A phenylalanine on a helix of the target, the STAS/SEC14 domain-containing protein from Microscilla, marked a largely hydrophobic site assembled from helices, strands and loops. Variants of an 89-residue helical minibinder were compared at this site. All structures were modelled, and every effect on binding is a prediction drawn from those models rather than a measurement.

Target sequence: METLFSDQFNDITYNKENGIHYHILKPTTAQMTEAEFKQMLLNWKQLMFSCNPQWILVDSLNFHFPISPTLQTWVVQNITMPVLAIGSVIKYFFVLPEEFISQLSISQFTDEANNVSQEGKIKYFSSKEAAEIWLKSND

Starting binder sequence: MTLLEKAKEEYEEFIKDLPEAMRILFNQALKEAEELAEKGESQIKAAKLLILKTREAMLFFVFFYEAAKKFRKFAEKVKKLIEEYKASQ

Co-folded model of the target and the binder:
């Protein structure tokens, strides 16, 4: 495990054994200003552009910043979509609270959702361990 | 009203209070469903595509739990409309 960046708000690491670039958000994000939040994500984006990442994991389980709808849109447009568009990226793993994942579950349509998603690049898990297991089984 | 037109009414209610930037992404899902129906695909397939593409768009807004709750309500309403349409065929 190589540390690319670490501060009070986030750890950005690379594991050579599994090829995953990890972005781990910390409970201290509850104390961030909006400016700190934007700078954290811009720094992460710049590191991802410099690394040619294949497997990206973002662990949001301890992310506590009270993000507004306008700021969420900024994140999608300026951070998430540009990183997803990096040519080397195969999968983008979101680790999310189970209650959020359950709101998006439509059991009858689950297989159809996987078929209509663009290239199937985005995967969702309730833990980083589940994503690691998925990768080992499907690599 | 067609099944897709009924689903669109529920969709408009779902997105009406969302910030404009969020609605832009969701409106692409509606456009794709309408294009499918215009090409003669089944009304059921088009309504399902609307739900599935809207779910895909919701994945970009993972930190906005209230919108996710509204999405779930929308999806259940359209699922009910699909079942009622099937029963009427």
């Amino acid at each position: 495990m190589e540390t690319l960046f670490s501060d009070q708000f986030n750890d950005i690491t690379y594991n050579k054994e599994n090829g995953i670039h990890y972005h781990i958000l910390k409970p201290t994000t509850a104390q961030m200003t909006e400016a700190e939040f934007k700078q954290m994500l811009l720094n992460w984006k710049q590191l991802m552009f410099s690394c040619n990442p294949q497997w990206i994991l973002v662990d949001s389980l301890n992310f506590h910043f009270p993000i507004s709808p306008t700021l969420q849109t900024w994140v999608v447009q300026n951070i998430t979509m540009p990183v997803l568009a990096i040519g080397s990226v195969i999968k983008y793993f979101f680790v999310l609270p189970e209650e959020f994942i359950s709101q998006l579950s439509i059991s009858q349509f689950t297989d159809e959702a996987n078929n209509v998603s663009q290239e199937g690049k985005i995967k969702y898990f309730s833990s980083k361990e589940a994503a690691e297991i998925w990768l080992k089984s499907n690599d | 009203m067609t099944l897709l037109e009924k689903a669109k009414e529920e969709y408009e209610e779902f997105i009406k209070d969302l910030p404009e930037a969020m609605r832009i992404l969701f409106n692409q899902a509606l456009k794709e469903a309408e294009e499918l129906a215009e090409k003669g695909e089944s009304q059921i397939k088009a309504a399902k595509l609307l739900i599935l593409k809207t779910r895909e768009a919701m994945l970009f807004f993972v930190f906005f739990y209230e919108a996710a709750k509204k999405f779930r309500k929308f999806a259940e309403k359209v699922k009910k409309l699909i079942e009622e349409y099937k029963a009427s065929q």

That phenylalanine, target Phe100, initially lay against binder Val62, Tyr65 and Ala68. The binder presented its second, third and fourth helices to the target, together with the loop joining the third to the fourth. Each step introduced a mutation into the incumbent, the best design up to that point, and was judged against it.

In step 1, the predicted effect of F63G, relative to the starting design, was to improve binding. Binder Phe63, in the loop after helix 3, had rested against target Ser60, Phe63 and Ile67, whereas glycine only grazed target Phe100. Elsewhere, binder Ala21 and Met22 gained contact with target Pro69, and Ala21 formed a backbone hydrogen bond to target Thr73. A smaller, more flexible loop residue may have let helix 2 settle more favorably. The variant became the incumbent.

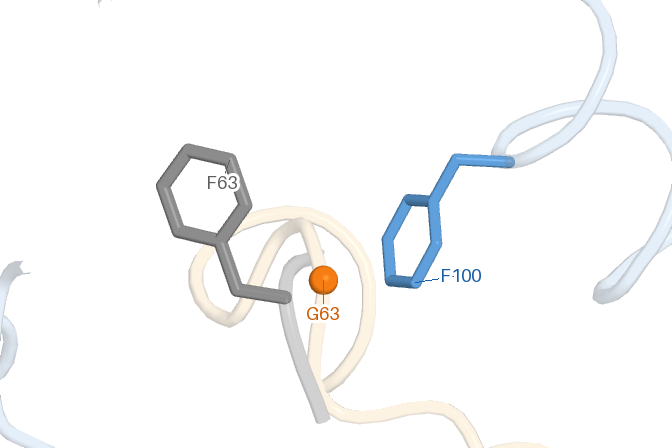
F63G near target Phe100, with the old binder laid onto the new pose, the old side chain in gray, the new residue in orange and the target residue in blue. Only one of the repeated predictions is pictured each time, with dashes for its possible hydrogen bonds; the discussion ignores those that don't recur across predictions.

In step 2, A21L was predicted to leave the design a far poorer binder than the incumbent. Ala21, on binder helix 2, had sat against target Pro69 and Thr70 while its backbone bonded to target Thr73. With leucine, no reliable pose was obtained. So close an approach probably left no room for a bulky side chain, and alanine was retained.

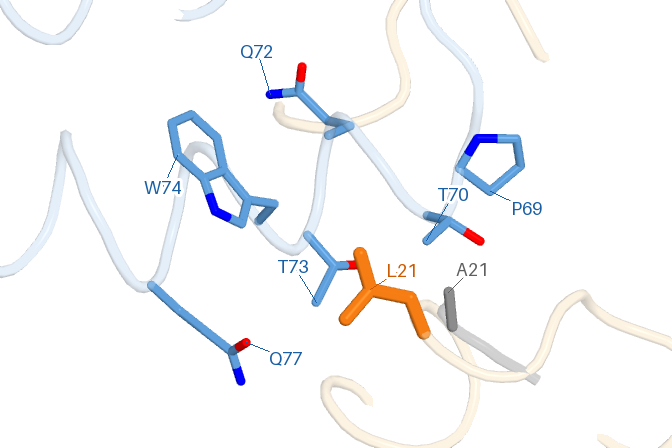
A21L laid onto the earlier pose, with target Pro69, Thr70, Gln72 and Thr73.

Following R55Y in step 3, the modelled complex was less stable. Arg55, on binder helix 3, had hydrogen-bonded to the backbone of target Leu104 and to Asn114, and had also touched target Ile106. Tyrosine kept the Leu104 contact and bonded to target Tyr124, but gave up the rest. Its rigid ring and single hydroxyl apparently could not replace the reach and multiple donors of arginine. The incumbent stood.

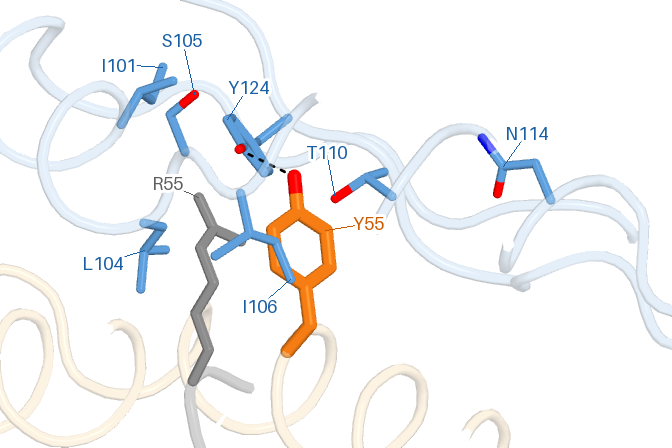
R55Y among target Leu104, Ile106, Asn114 and Tyr124.

Step 4 examined F64E, and the prediction was enhanced binding. Binder Phe64, a loop residue, had leaned on target Pro69, while glutamate made only glancing contact with target Gln72 and Phe100. Binder Pro19 and Ala21 also left Pro69, and binder Glu20 and Ala21 now lay against target Thr73, with Ala21 reaching Gln72 as well. The benefit may have come from this reseating of helix 2, since the glutamate itself touched so little. F64E was carried forward.

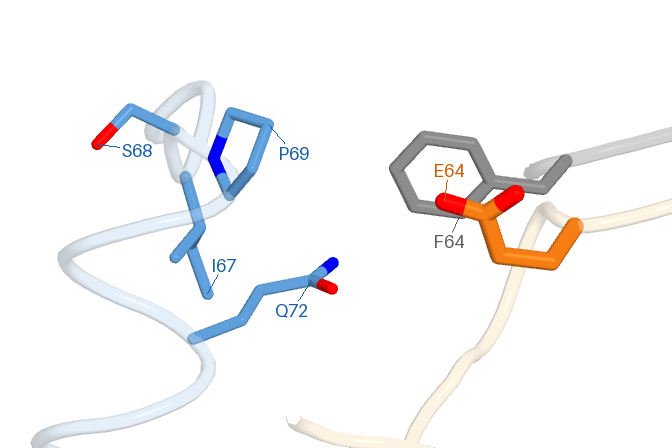
F64E beside target Ile67, Ser68, Pro69 and Gln72.

What A21T did to predicted binding in step 5, relative to the F63G+F64E incumbent, was to reduce it sharply. Binder Ala21 had by then been nestled against target Gln72 and Thr73, and the threonine variant could not be placed with confidence. Threonine is branched close to the backbone and less suited to a helix than alanine. Taken with the leucine result, this suggested a tight limit on size, and the mutation was dropped.

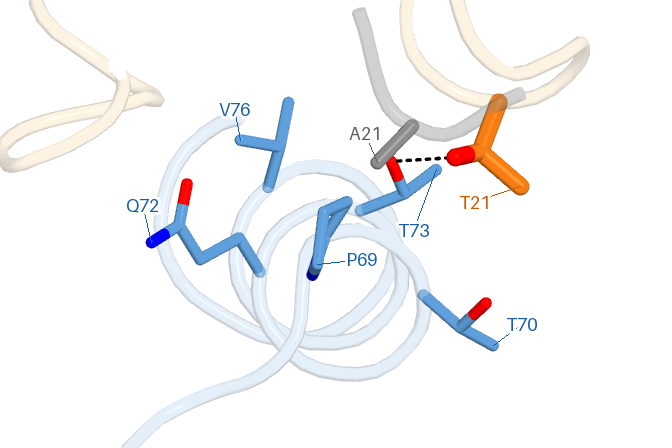
A21T with target Pro69, Gln72, Thr73 and Val76.

Against the incumbent, F60S in step 6 was predicted to give a much poorer binder. Phe60, at the end of binder helix 3, had fitted among target Thr80 and Leu84 on a helix and Phe94 and Ile122 on strands. The serine variant had no dependable pose. A small polar side chain would presumably leave this hydrophobic pocket unfilled. Phenylalanine stayed.

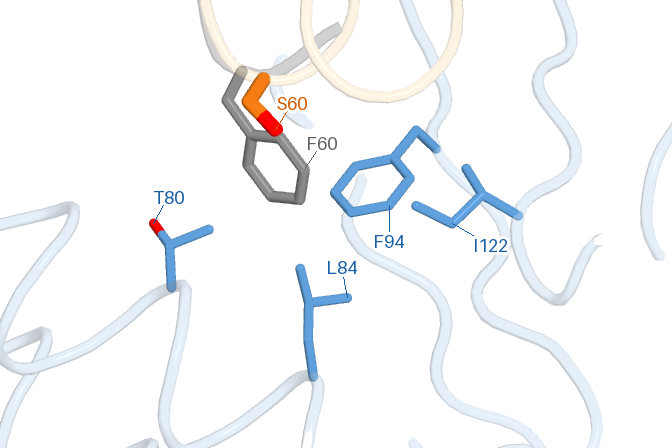
F60S laid onto the earlier pose, with target Thr80, Leu84, Phe94 and Ile122.

After Y65V in step 7, the complex was computed to be less stable. Tyr65, on binder helix 4, had covered target Phe100 and Gln103, but valine made no consistent contact with the target. It was probably too short to span the distance and lacked a flat ring to lay against the phenylalanine. The incumbent was unchanged.

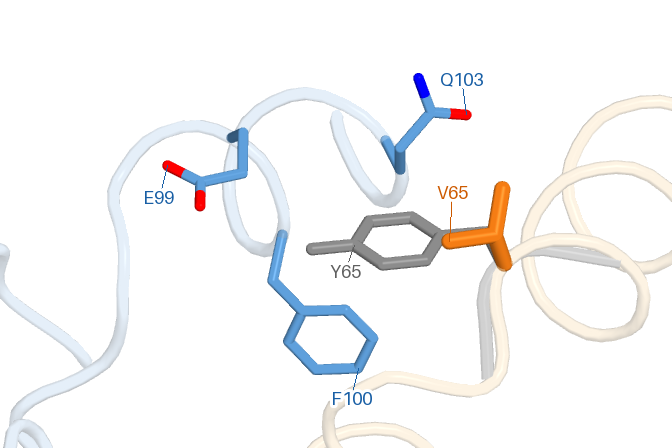
Y65V opposite target Glu99, Phe100 and Gln103.

For L25E, examined in step 8, the prediction was greatly reduced binding. Leu25, on binder helix 2, had met Val76 and Met81 on a helical face of the target, and with glutamate the model gave no trustworthy arrangement of the complex. The likely cause was the cost of stripping water from a carboxylate to set it against nonpolar side chains. Leucine was kept.

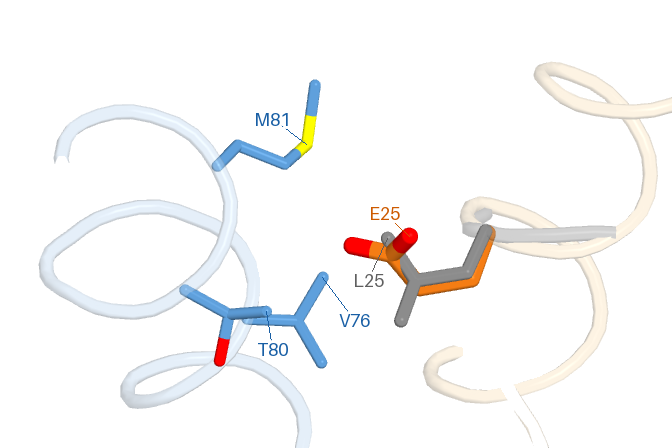
L25E laid onto the earlier pose, with target Val76, Thr80 and Met81.

In step 9, the computed effect of Q28M was to improve binding over the incumbent. Gln28, further along binder helix 2, had only brushed target Met81, whereas methionine packed against it. A flexible nonpolar chain of similar length plausibly suited this partner better than an amide did. A hydrogen bond from binder Lys79 to target Ser107 also appeared. The incumbent became F63G+F64E+Q28M.

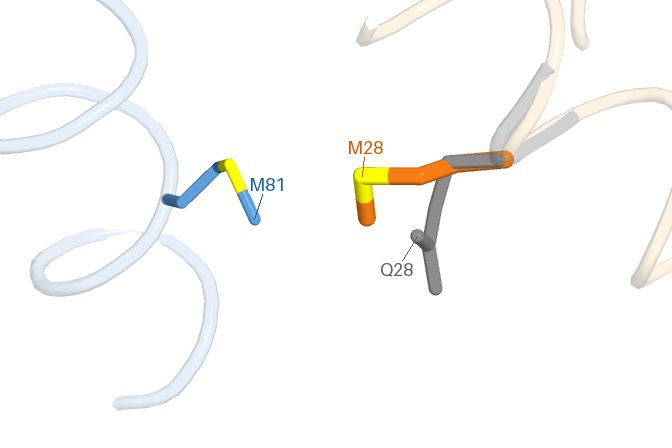
Q28M next to target Met81.

In step 10, I24M was expected to leave the design a far poorer binder. Ile24, on binder helix 2, had touched both target Val76 and Gln77, but methionine kept only Gln77, and binder Glu20 lost target Thr73. New contacts made by binder Leu52 and Arg55 did not compensate. The unbranched chain may have filled the space beside Val76 poorly, and it was not adopted.

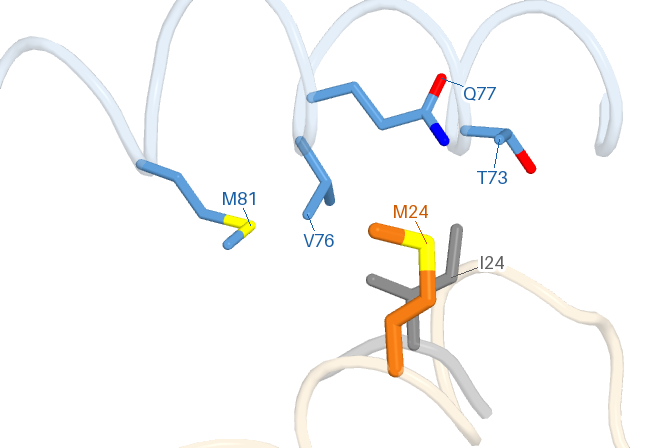
I24M with target Thr73, Val76, Gln77 and Met81.

Following M58F in step 11, the predicted complex was less stable. Met58, on binder helix 3, had rested on target Leu104, and phenylalanine reached target Phe100 as well. However, binder Leu52 lost target Ala113, and binder Lys79 lost its bond to target Ser107. The rigid ring may have gained its local contact at the expense of the wider fit. Methionine remained.

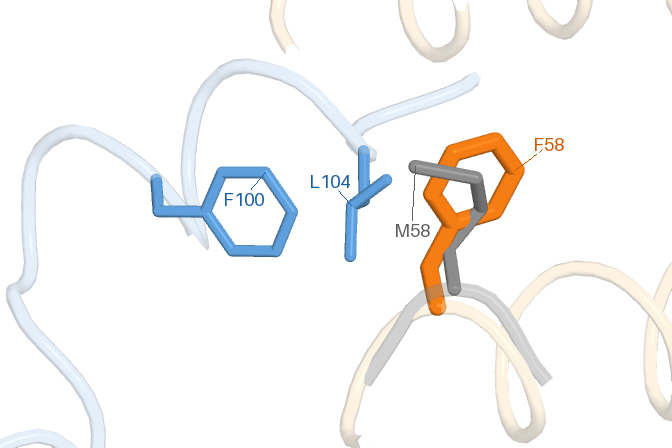
M58F beside target Phe100 and Leu104.

Step 12 tested S42D, for which the prediction was reduced binding. Neither serine nor aspartate at this binder loop position made a persistent contact with the target, and the only change elsewhere was an added contact between binder Phe61 and target Gln72. The contacts did not explain the result. The incumbent stood.

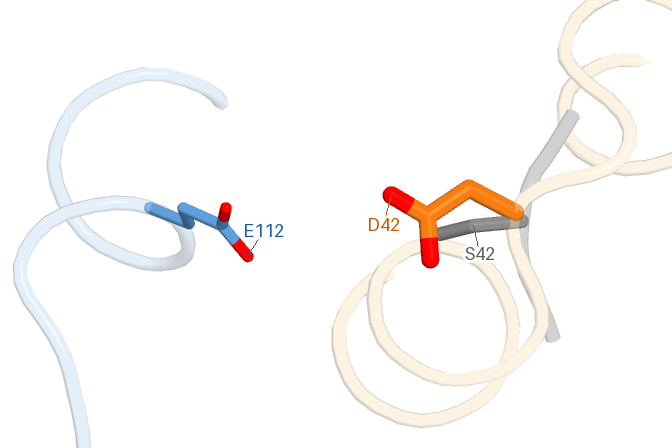
S42D shown with target Glu112.

What E56W did to modelled binding in step 13 was to reduce it severely. Glu56, on binder helix 3, had lain against target Ile122, as did the tryptophan. The differences arose on binder helix 2, where Ala21 moved from target Gln72 toward Pro69 and Thr70, Glu20 lost target Thr73, and Ile24 lost target Val76. The large indole may have displaced the binder without finding a new partner of its own. It was discarded.

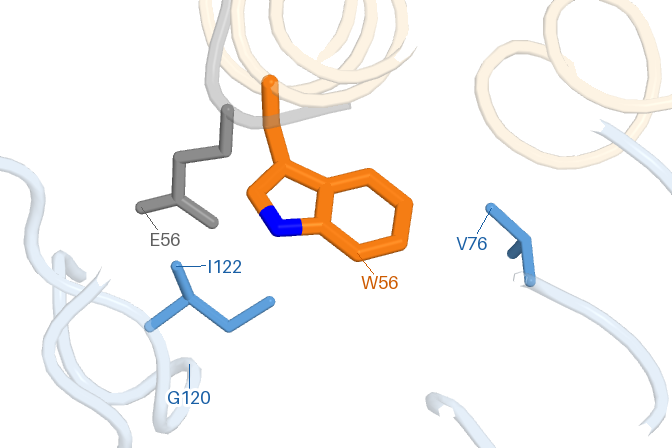
E56W with target Val76, Gly120 and Ile122.

Against the incumbent, L59A in step 14 was predicted to give a better binder. Leu59, on binder helix 3, had contacted the target strand residues Phe94, Leu96 and Tyr124, and alanine still reached Phe94 and Tyr124. Binder Glu56, Met58 and Ala68 gained target Gly120, Phe100 and Gln103, respectively, although binder Leu52 and Val62 lost some contacts. The shorter side chain perhaps allowed the helix to sit closer to the strands. The incumbent became F63G+F64E+Q28M+L59A.

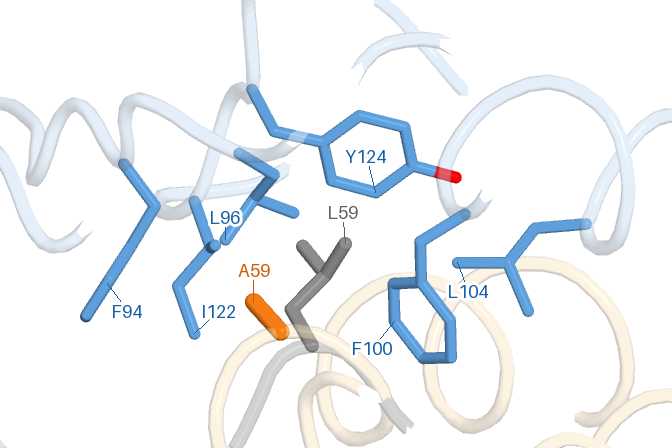
L59A among target Phe94, Leu96, Phe100 and Tyr124.

With K79Q in step 15, the modelled complex was about equally stable. Lys79, on binder helix 4, had hydrogen-bonded to target Ser107 and lain along Phe109 in the same target loop. Glutamine lost the bond but kept Phe109 and added target Gln108. Either the exchange was roughly even or the bond contributed little, as is common for polar contacts near solvent. Lysine was retained.

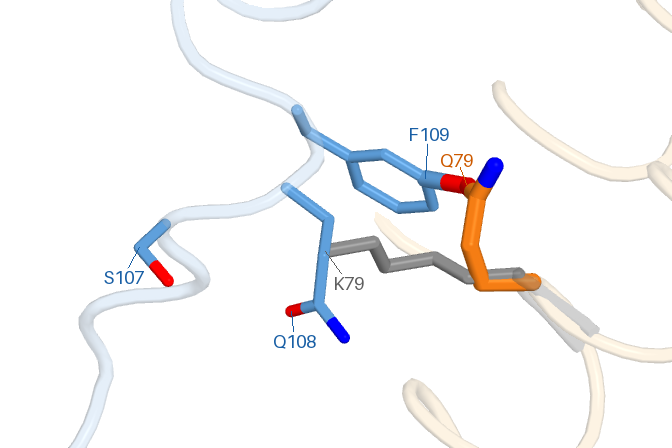
K79Q beside target Ser107, Gln108 and Phe109.

Step 16 examined F61I, and the prediction was much weaker binding. Phe61, in the binder loop just after helix 3, had pressed against target Gln72 and Val76. Isoleucine lost both and scarcely reached target Phe100. The length and flat face of the aromatic ring seemed to matter here, since hydrophobicity alone did not suffice. The mutation was not kept.

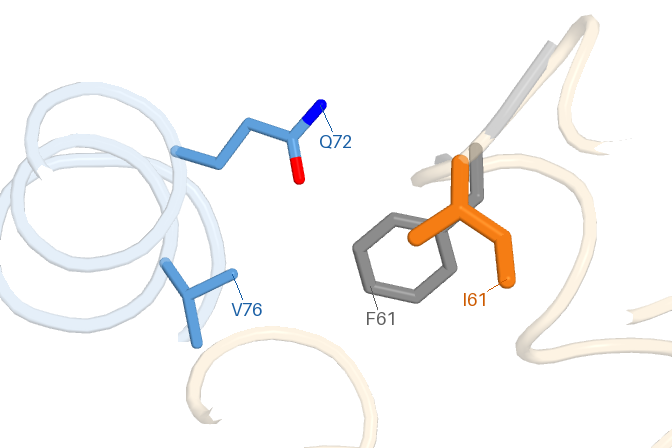
F61I with target Gln72 and Val76.

In step 17, I24L did essentially nothing to predicted binding relative to the incumbent. Leucine preserved the contacts of binder Ile24 with target Val76 and Gln77, and the neighboring binder Leu25 gained target Met81. Set beside the methionine variant, this suggested that either branched side chain could serve as long as Val76 stayed covered. Isoleucine remained.

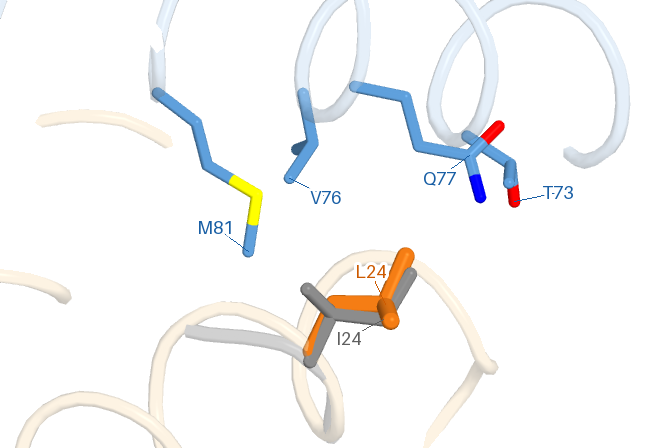
I24L with target Thr73, Val76, Gln77 and Met81.

The best design of the series was F63G+F64E+Q28M+L59A. It was predicted to bind far better than the starting design, and its interface was modelled with confidence.

Final binder sequence: MTLLEKAKEEYEEFIKDLPEAMRILFNMALKEAEELAEKGESQIKAAKLLILKTREAMAFFVGEYEAAKKFRKFAEKVKKLIEEYKASQ

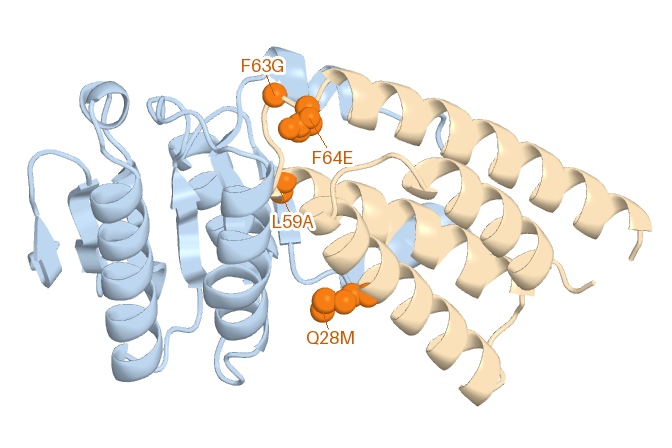
The whole final complex, with the target in pale blue, the binder in pale orange and the side chains that differ from the start as orange spheres.

Overall, the predictions favored aromatic residues at binder positions 60, 61 and 65. Phe60 occupied the pocket formed by target Thr80, Leu84, Phe94 and Ile122, Phe61 lay over target Gln72 and Val76, and Tyr65 met target Phe100 and Gln103. Along binder helix 2 they favored a nonpolar stripe facing the target from Gln72 to Met81, with alanine at 21, isoleucine or leucine at 24, leucine at 25 and methionine at 28. On binder helix 3 they preferred the flexible Arg55 and Met58 near target Leu104, Glu56 near target Ile122, and a small alanine at 59 against target Phe94 and Tyr124. Glycine and glutamate were preferred to phenylalanine at binder loop positions 63 and 64, while position 79 accepted lysine or glutamine beside target Phe109.

The predictions argued against enlarging binder position 21, placing methionine at 24, introducing an acidic residue at 25 or, for unclear reasons, at 42, and replacing the rings at 60, 61 or 65 with smaller side chains. They also disfavored the aromatic residues tried at 55, 56 and 58. In these models the target rewarded large rings at a few positions, with smaller or more pliable side chains around them.